# Designing a minibinder against a conserved Tepidicaulis protein

The target is a conserved protein from Tepidicaulis, possibly just one domain of it.

Target sequence: MQEAQFTQSQDGYRGFRSQLPLPELQKLFDYWLARHPDGALPSRADIDPVHIPSLLPGICLMEISHPDLKAKVRLAGTRLREGYGMELTGRMLDEALPPGEARYWQAVAHRVAVQRKPAYGVTRNVGEDRPTFHQVWLRLPLAGENGEVAMMIGYDAFLLSKKADALVKDPGKIVQIA

Starting minibinder: DRIERLKRIMREHGLTAKQLAQVLEFRRAFGDEVLTPESREDIREVARELGDEDLEEYFDRYFR

Structure prediction before any mutation:
């Protein structure tokens, strides 16, 4: 499993958006960005799936518990089930995934929650005994009732490694808005 | 009527019956105005009226 290594994009949101390797990630990011009431992070109530119906198979919604910042999958679209070969809805990431993958995604959840900023990346070895696929992903923070990052909405695409390598300059690195 | 409201949502947003089911499930997961599992039969009725033949496979996957 690749280690979580965070880098920062240049030029704020515009720079971050321009680096997103798939149009589906750009679409979700644009929708999320449009949902900032008075410049504050969107809450779950600001997100309505009727506006992003084509993305839903790849969408995941996760709760982030506080203070331990552990992620629980509240709903995972069909492409995540197919990509992981198992249903993730209702499961804690650190219980559902092998330790290396769990550590990676918990680090992502922790960083997104603490920094309150989007992140995207590419990780290899979805289902570690099948190394021909890469997971290209985006994670976006959502505010809870007390202003903390209580949820994340994300999108995942599972691509053959050859195609993913053509889309991402530096696979294995996680990019976050500065 | 609930069936007509669901059809209006589908037409307004360009949804298939499968996408409608996904939207309703995500709204429930978001904790918004909860659409219950009883909405499954309403979606089936809409899918029948619109000829969407993949709905049973979708229900077996997502509304157990």
């Amino acid at each position: 499993m690749q280690e979580a290594q965070f880098t920062q994009s240049q030029d704020g949101y515009r720079g971050f958006r321009s680096q997103l390797p798939l149009p589906e990630l750009q679409k979700l990011f644009d929708y999320w960005l449009a949902r900032h009431p008075d410049g504050a992070l969107p809450s779950r109530a600001d997100i309505d799936p009727v506006h992003i119906p084509s993305l839903l198979p790849g969408i995941c919604l996760m709760e982030i518990s506080h203070p331990d910042l552990k992620a629980k999958v509240r709903l995972a679209g069909t492409r995540l089930r197919e990509g992981y070969g198992m249903e993730l809805t209702g499961r804690m990431l650190d219980e559902a995934l092998p330790p290396g993958e769990a550590r990676y995604w918990q680090a992502v959840a922790h960083r997104v929650a603490v920094q309150r900023k989007p992140a995207y990346g590419v990780t290899r070895n979805v289902g570690e005994d099948r190394p021909t696929f890469h997971q290209v992903w985006l994670r976006l923070p959502l505010a809870g009732e007390n202003g903390e990052v209580a949820m994340m909405i994300g999108y995942d695409a599972f691509l053959l490694s050859k195609k993913a390598d053509a889309l991402v300059k530096d696979p294995g690195k996680i990019v976050q808005i500065a | 009527d609930r069936i007509e409201r669901l059809k209006r949502i589908m037409r307004e947003h360009g949804l298939t019956a499968k996408q409608l089911a996904q939207v309703l499930e995500f709204r429930r997961a978001f904790g918004d105005e909860v659409l219950t599992p009883e909405s499954r039969e309403d979606i089936r009725e809409v899918a029948r009226e619109l000829g969407d033949e993949d709905l049973e496979e979708y229900f077996d996957r997502y509304f157990r």

Every structure and outcome here is a computed prediction of the interface, and none has been checked by experiment.

## Q22E

We begin with Q22E, and the variant comes out about level with its parent, the starting design. Gln22 sits in the binder's second helix and lies against the target's Leu56 and Pro57. Glutamate has nearly the same shape and keeps those contacts, which suggests that the added charge matters little here. Elsewhere, a salt bridge from binder Arg61 to target Glu82 disappears at no evident cost. We keep the parent.

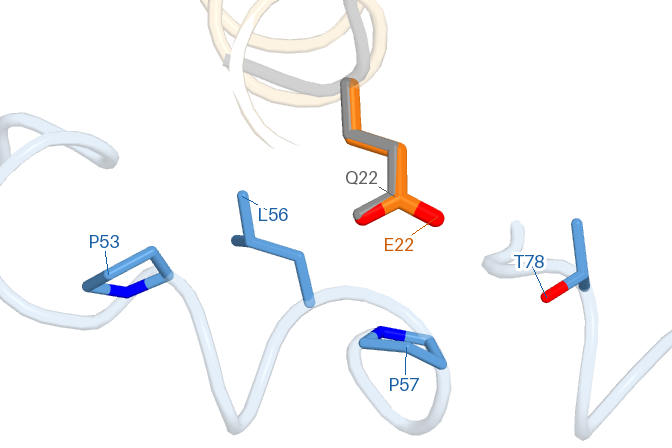
Q22E beside target Pro53, Leu56, Pro57 and Thr78, with the old side chain in gray, the new one in orange and the target's residues in blue. Each close-up shows one of several predicted models, with close polar atoms joined by dashes; a bond that most other predictions lack is treated as absent in the text.

## I9A, E25P and R28V

Together, I9A, E25P and R28V come out behind in the prediction. In the parent, Ile9 of the first helix only grazes the target's Val50. On the second helix, Glu25 rests against target Leu75, while Arg28 has no lasting partner.

The variant cannot be placed reliably on the target, so we have no new contacts to read. Proline is a natural suspect, because it lacks the backbone NH that a helix uses for hydrogen bonding. But the changes arrive together, and we cannot separate their effects.

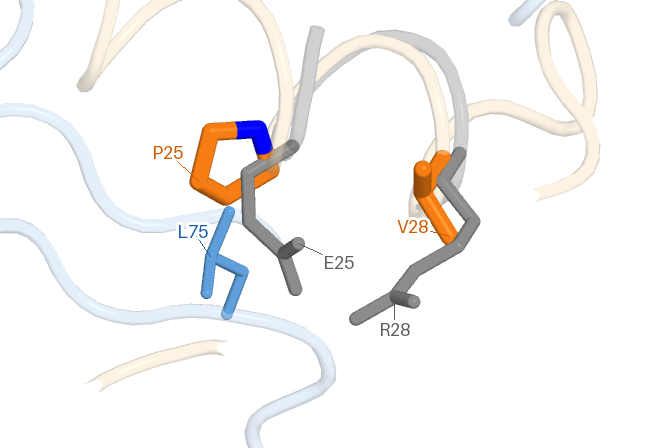
E25P and R28V, shown with target Leu75.

## V23D, A29M and D32K

Next come V23D, A29M and D32K, and this variant also falls behind the parent. The binder's Val23 covers target Pro49 and Val50. Its Ala29 touches target Leu75 and makes a backbone hydrogen bond with Arg74, and Asp32, in the following loop, forms a salt bridge with target Arg44.

The prediction finds no dependable pose for the variant. Each change could contribute: aspartate brings charge to a nonpolar contact, methionine needs far more room than alanine, and lysine sets a positive charge near an arginine.

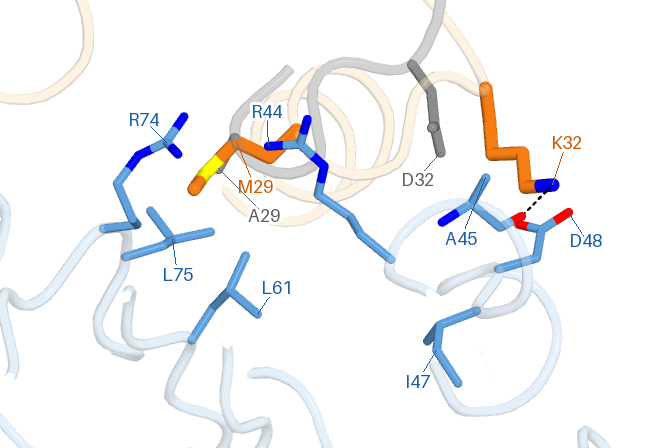
A29M and D32K near target Arg44, Asp48, Arg74 and Leu75.

## L15R, F26K and Y62H

With L15R, F26K and Y62H, the design comes out behind. Look at what these binder residues do in the parent. Leu15, in a loop, leans on target Pro53, and Tyr62, in the fourth helix, meets target Thr78. Phe26 reaches from the second helix into a hydrophobic pocket lined by the target's Pro49, Leu56, Ile59 and Leu75.

All of these side chains become more polar, and the variant's placement is uncertain. Lost hydrophobic packing is a reasonable guess, though this variant alone cannot say which position matters.

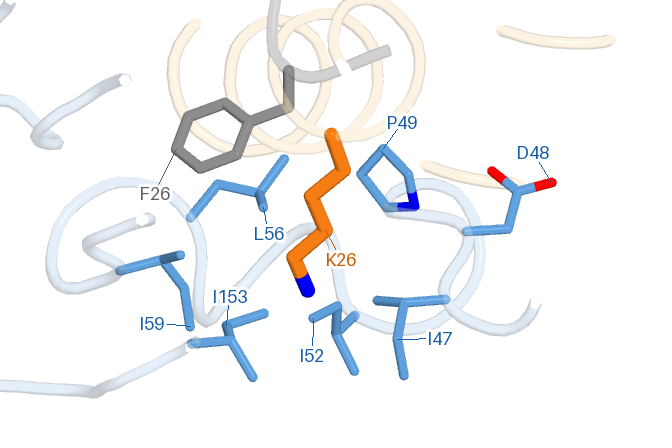
F26K, with the variant laid onto the earlier design's pose, among target residues including Pro49, Leu56 and Ile59.

## R27A, G31Y and R61V

The combination of R27A, G31Y and R61V trails the parent in the prediction. Binder Arg27 pairs with target Asp48 and lies along Pro49, and binder Arg61 pairs with target Glu82. Neither alanine nor valine can make such a salt bridge. Meanwhile, a large ring replaces Gly31, a loop residue that just brushes target Arg74.

No trustworthy pose emerges. The Arg61 bridge also vanished with Q22E without apparent harm, so suspicion leans toward the other changes, without settling on either.

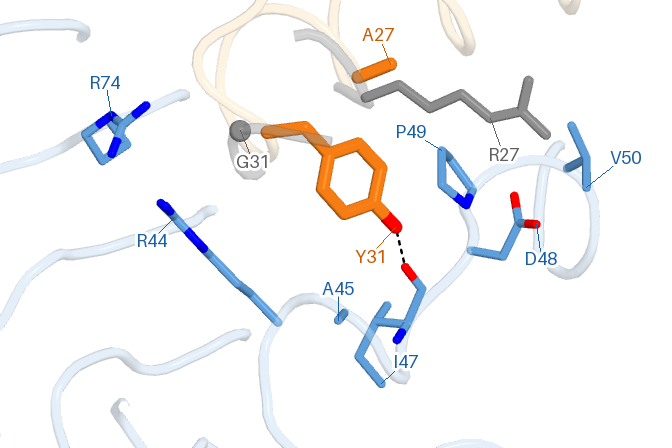
G31Y and R27A near target Arg44, Asp48, Pro49 and Arg74.

## F26K

Now we take F26K on its own, and it comes out behind. Where phenylalanine filled the pocket of target Pro49, Leu56, Ile59 and Leu75, lysine leaves the binder with no well-defined position on the target.

This time we can assign the loss to one change. Lysine lacks the flat ring, and its charged tip would have to shed water to enter a nonpolar pocket, which probably explains the result. It may also account for much of the earlier setback with L15R and Y62H.

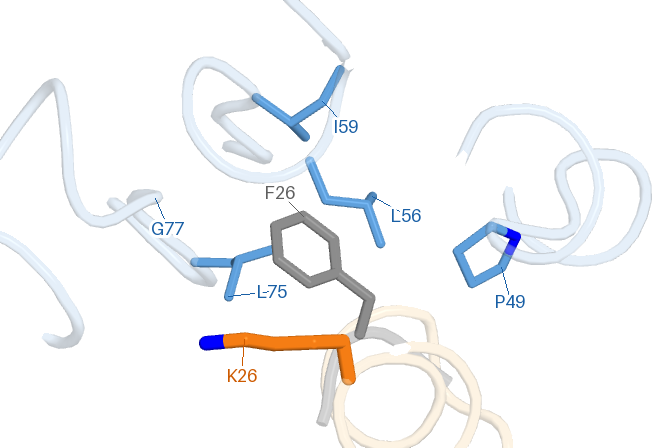
F26K among target Pro49, Leu56, Ile59, Leu75 and Gly77.

## D32I

The variant with D32I comes out ahead in the prediction. This loop position gives up its salt bridge with target Arg44, and the isoleucine settles against target Asp48 instead. Along the binder's second helix, Val23 now reaches target Leu56, and Phe26 reaches Gly77.

Why would losing a salt bridge help? An exposed ion pair competes with water and is often worth little, and the new contacts suggest that the helix sits more snugly with isoleucine in the loop. D32I is carried forward, and this variant becomes the parent.

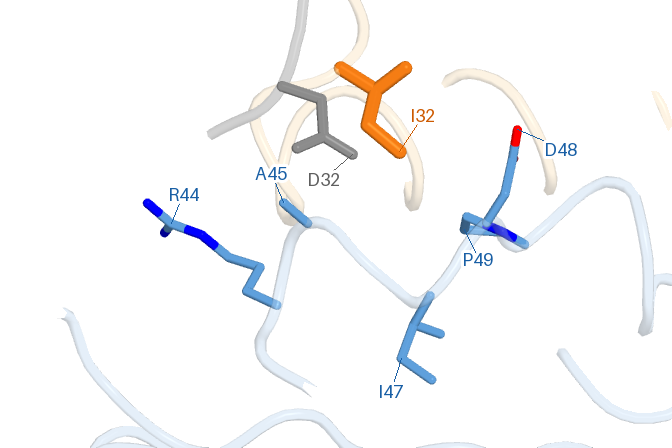
D32I beside target Arg44, Ile47, Asp48 and Pro49.

## L15Y

L15Y puts the design far behind its new parent. The binder's Leu15 rests on target Pro53, and with tyrosine there the complex has no convincing arrangement.

Aromatic rings often stack well on proline, so the partner alone would not warn us. Perhaps leucine's particular shape suits this loop, or helps hold the neighboring helices together. Without a reliable pose, that remains an inference.

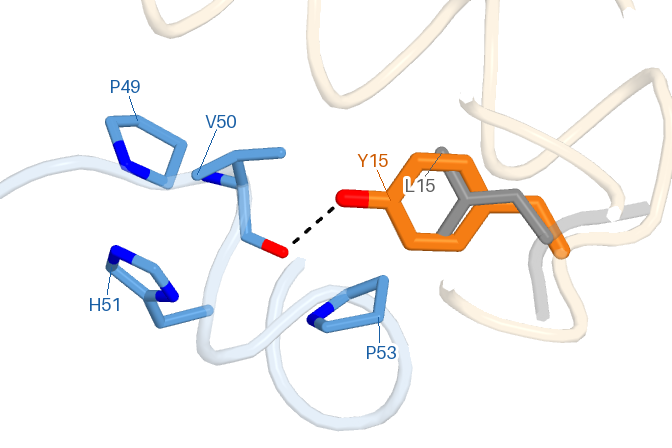
L15Y near target Pro49, Val50, His51 and Pro53.

## F26W

With F26W, the prediction puts the variant behind. Tryptophan still touches the target's Pro49, Leu56, Ile59 and Leu75, but it misses Gly77. Farther away, binder Val23 loses target Leu56, and binder Tyr62 loses target Arg81.

So being aromatic and hydrophobic is not enough. The wider double ring may fit the pocket less well and nudge the rest of the binder out of place. The parent keeps Phe26.

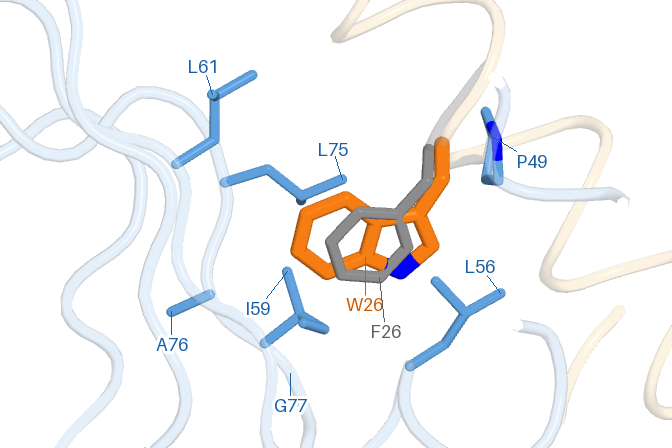
F26W with target Pro49, Leu56, Ile59, Leu61, Leu75 and Gly77.

## F30Y

F30Y comes out behind by a wide margin. In the parent, Phe30 sits at the end of the second helix, nestles against the target's Arg44, Ile47, Pro49 and Leu61, and makes a backbone hydrogen bond with Arg44. Tyrosine loses both that bond and the Pro49 contact. The contacts of binder Val23 with target Leu56 and of binder Phe26 with target Gly77 go too.

All we have added is a hydroxyl. The likely reading is that this largely nonpolar pocket has neither room nor a partner for it.

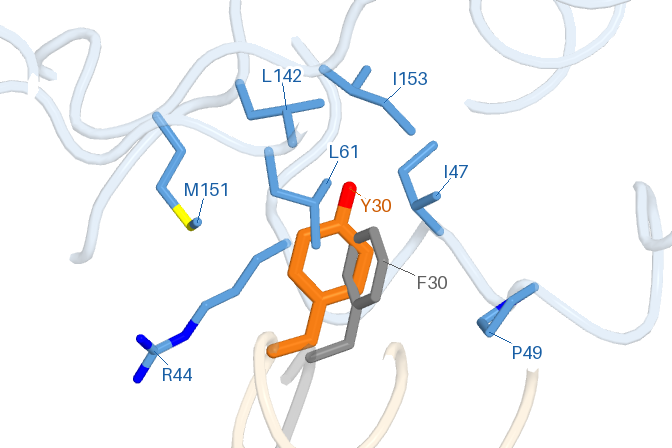
F30Y among target Arg44, Ile47, Pro49, Leu61, Leu142, Met151 and Ile153.

## A29T

The change A29T leaves the variant behind the parent. Threonine keeps alanine's contact with target Leu75 but loses the backbone hydrogen bond with Arg74. Once again, binder Val23 and Phe26 lose touch with target Leu56 and Gly77, respectively.

Threonine branches right next to the backbone and is less comfortable in a helix than alanine. Where the helix runs this close to a target strand, even modest extra bulk may push it away.

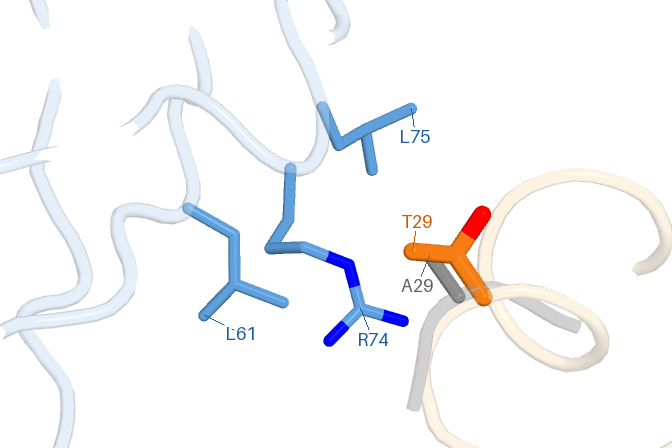
A29T beside target Leu61, Arg74 and Leu75.

## L15I, Q19I and A29D

Taken together, L15I, Q19I and A29D come out far behind. The binder's Leu15 and Gln19 both lie against target Pro53, while Ala29 sits by target Arg74 and Leu75. For the variant, no pose is reliable enough to interpret.

You might expect aspartate to pair with Arg74, but it would also bring charge and bulk up against Leu75. Positions 15 and 29 have each proved sensitive to a single change, so either could contribute, and Q19I remains untested alone.

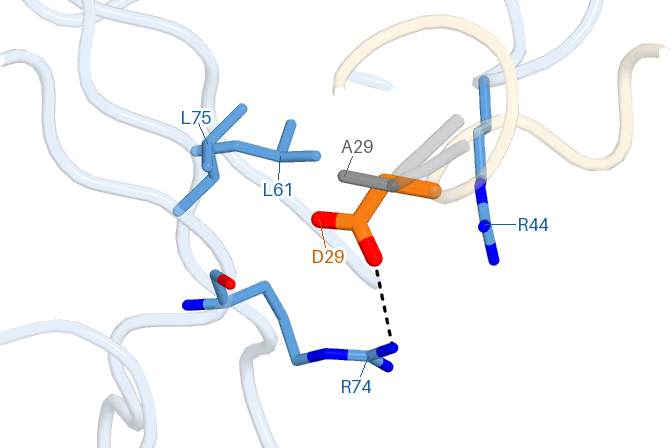
A29D near target Arg44, Leu61, Arg74 and Leu75.

## F30L

F30L moves the design ahead in the prediction. Leucine keeps phenylalanine's contacts with the target's Arg44, Ile47, Pro49 and Leu61, along with the backbone hydrogen bond to Arg44. Next door, binder Phe26 trades its contact with target Gly77 for one with Leu61.

Compare this with tyrosine. The larger, more polar residue fares much worse, and the smaller, nonpolar one fares better. We can infer a tight hydrophobic pocket, where leucine may also leave the neighboring ring more room to settle. The parent now carries D32I and F30L.

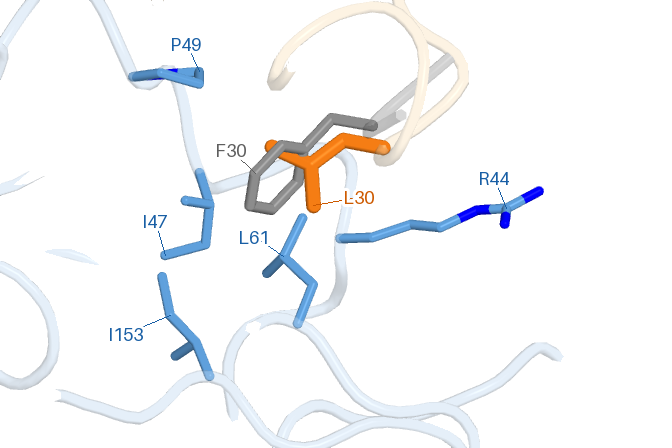
F30L among target Arg44, Ile47, Pro49, Leu61 and Ile153.

## I3V

I3V makes no real difference to the prediction. Position 3 lies in the binder's first helix, and neither isoleucine nor valine keeps up any contact with the target. Trimming a methyl group so far from the interface appears harmless, and the parent stays as it is.

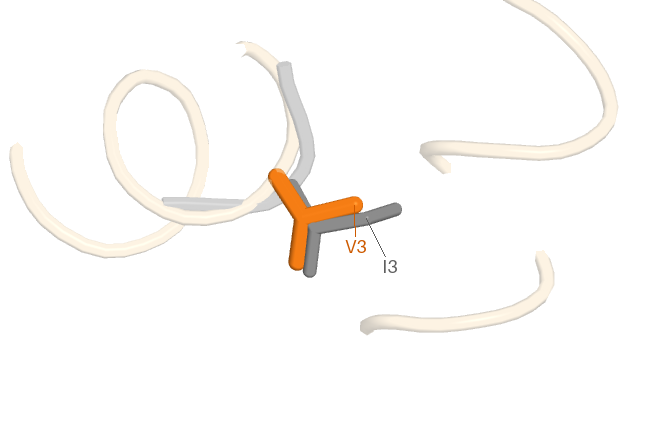
I3V, with no target residue close enough to be drawn.

## H13F, F26Y and R28D

The variant combining H13F, F26Y and R28D comes out ahead. In the binder's first helix, Phe13 takes over histidine's contact with target Val50, offering it a less polar surface. Tyr26 retains the ring's packing against target Pro49, Leu56, Ile59, Leu61 and Leu75, and adds hydrogen bonds to the backbone of Leu56, Ile59 and Gly77. Asp28 forms a salt bridge with target Arg74, where arginine had no steady contact. Binder Ala29 now leans on Arg74, although their backbone hydrogen bond is gone.

Notice the contrast with F30Y: the same hydroxyl, added at position 26, finds backbone groups to bond with. That is an appealing explanation, but so is the new charge pair, and no change here is tested alone. All three pass into the parent.

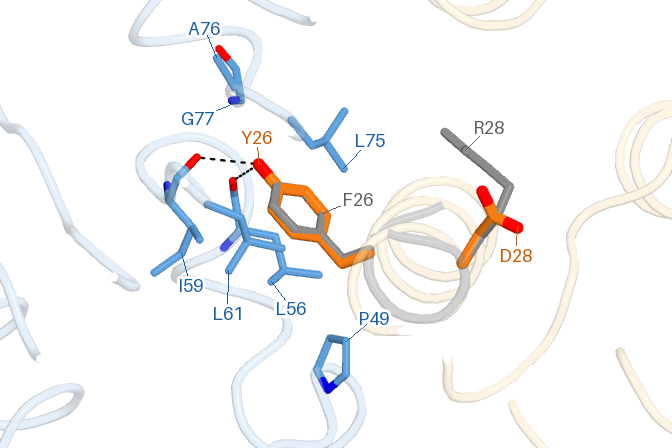
F26Y and R28D, shown with target Pro49, Leu56, Ile59, Leu61, Leu75 and Gly77.

## L55A, F59I and F63L

With L55A, F59I and F63L, the prediction places the variant ahead of the parent. Binder positions 55 and 59 are in the fourth helix, and 63 is in the tail beyond it. None has a lasting contact with the target before or after, and the only difference at the interface is that binder Val23 loses target Leu56.

The contacts do not explain this gain. Smaller hydrophobic residues might let the binder's own helices pack differently, but that is conjecture. The changes are carried forward as a group.

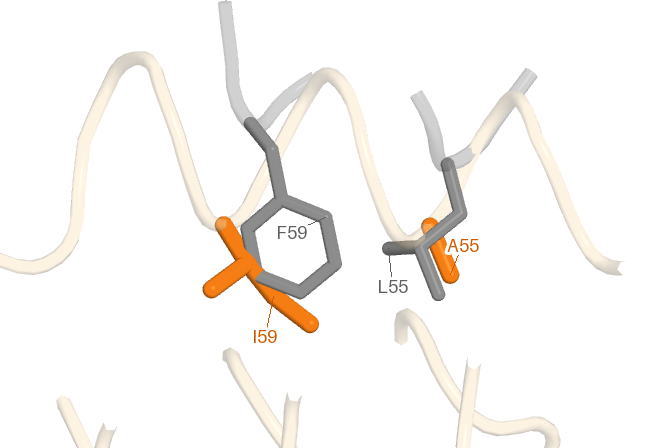
L55A and F59I, with no target residue near enough to be drawn.

## Y58W

Y58W comes out roughly even with the parent. Binder Tyr58, on the fourth helix, rests against target Thr78, and tryptophan does the same. This spot seems to have room for a larger ring without rewarding it, so we keep tyrosine.

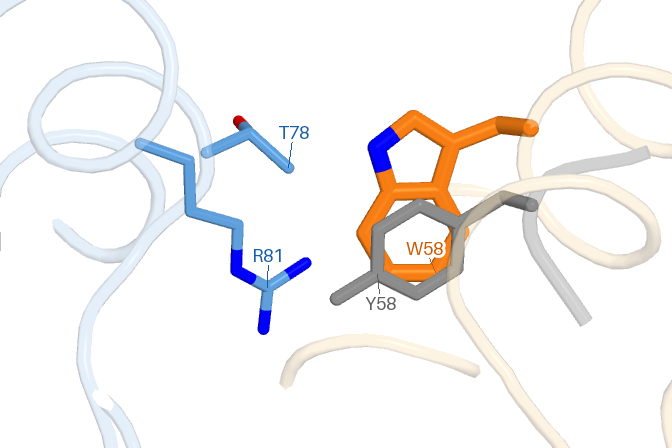
Y58W beside target Thr78 and Arg81.

## L15F, Q22S and A29R

L15F, Q22S and A29R leave the variant far behind in the prediction. In the parent, Leu15 meets target Pro53 and Gln22 meets target Leu56. Binder Ala29 is tucked against target Arg74 and Leu75, and here makes a backbone hydrogen bond with Arg44.

The variant has no credible placement on the target. Phenylalanine echoes the earlier tyrosine at position 15, serine may be too short to reach Leu56, and arginine brings a long, positive side chain close to target arginines. Any of these could contribute, and the parent stands.

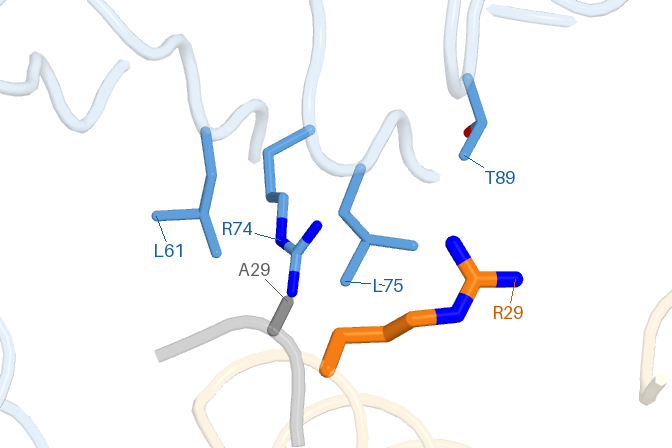
A29R near target Leu61, Arg74, Leu75 and Thr89.

## The resulting design

That parent is our best design overall. It carries H13F, F26Y, R28D, F30L, D32I, L55A, F59I and F63L. It comes out far ahead of the start in the prediction, and its interface is modelled with confidence.

Final sequence: DRIERLKRIMREFGLTAKQLAQVLEYRDALGIEVLTPESREDIREVARELGDEDAEEYIDRYLR

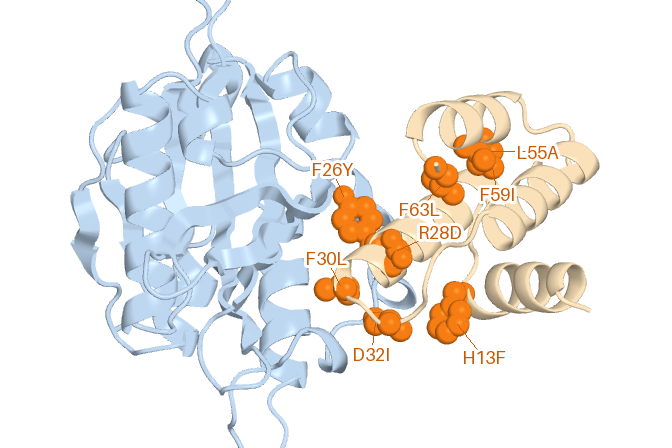
The whole final complex, with the target in pale blue, the binder in pale orange and the side chains that differ from the start as orange spheres.

## What this target wants from a binder

The predictions favor an interface carried by the binder's second helix, with positions 26 and 30 at its center. At 26, they favor a single aromatic ring among target Pro49, Leu56, Ile59, Leu61 and Leu75. The best design uses tyrosine, whose hydroxyl reaches the target's backbone, while lysine and tryptophan both fall behind. At 30, they favor compact, nonpolar leucine against target Ile47, Pro49 and Leu61, and strongly disfavor tyrosine.

Around that center, the predictions favor small alanine at 29, leucine at 15 and isoleucine over aspartate at 32. Every variant that replaces Ala29 or Leu15 falls behind, though only threonine at 29 and tyrosine at 15 are tested alone.

Other features of the best design have support only from grouped changes. Binder Phe13 and Val23 give target Val50 nonpolar cover, Arg27 and Asp28 complement target Asp48 and Arg74, and Tyr62 joins Tyr58 against target Thr78. Binder positions 3, 22 and 58 tolerate the conservative changes tried.

What the predictions suggest avoiding is charge in the hydrophobic pockets, extra bulk where the helix runs close to the target, and a buried hydroxyl with nothing to bond to.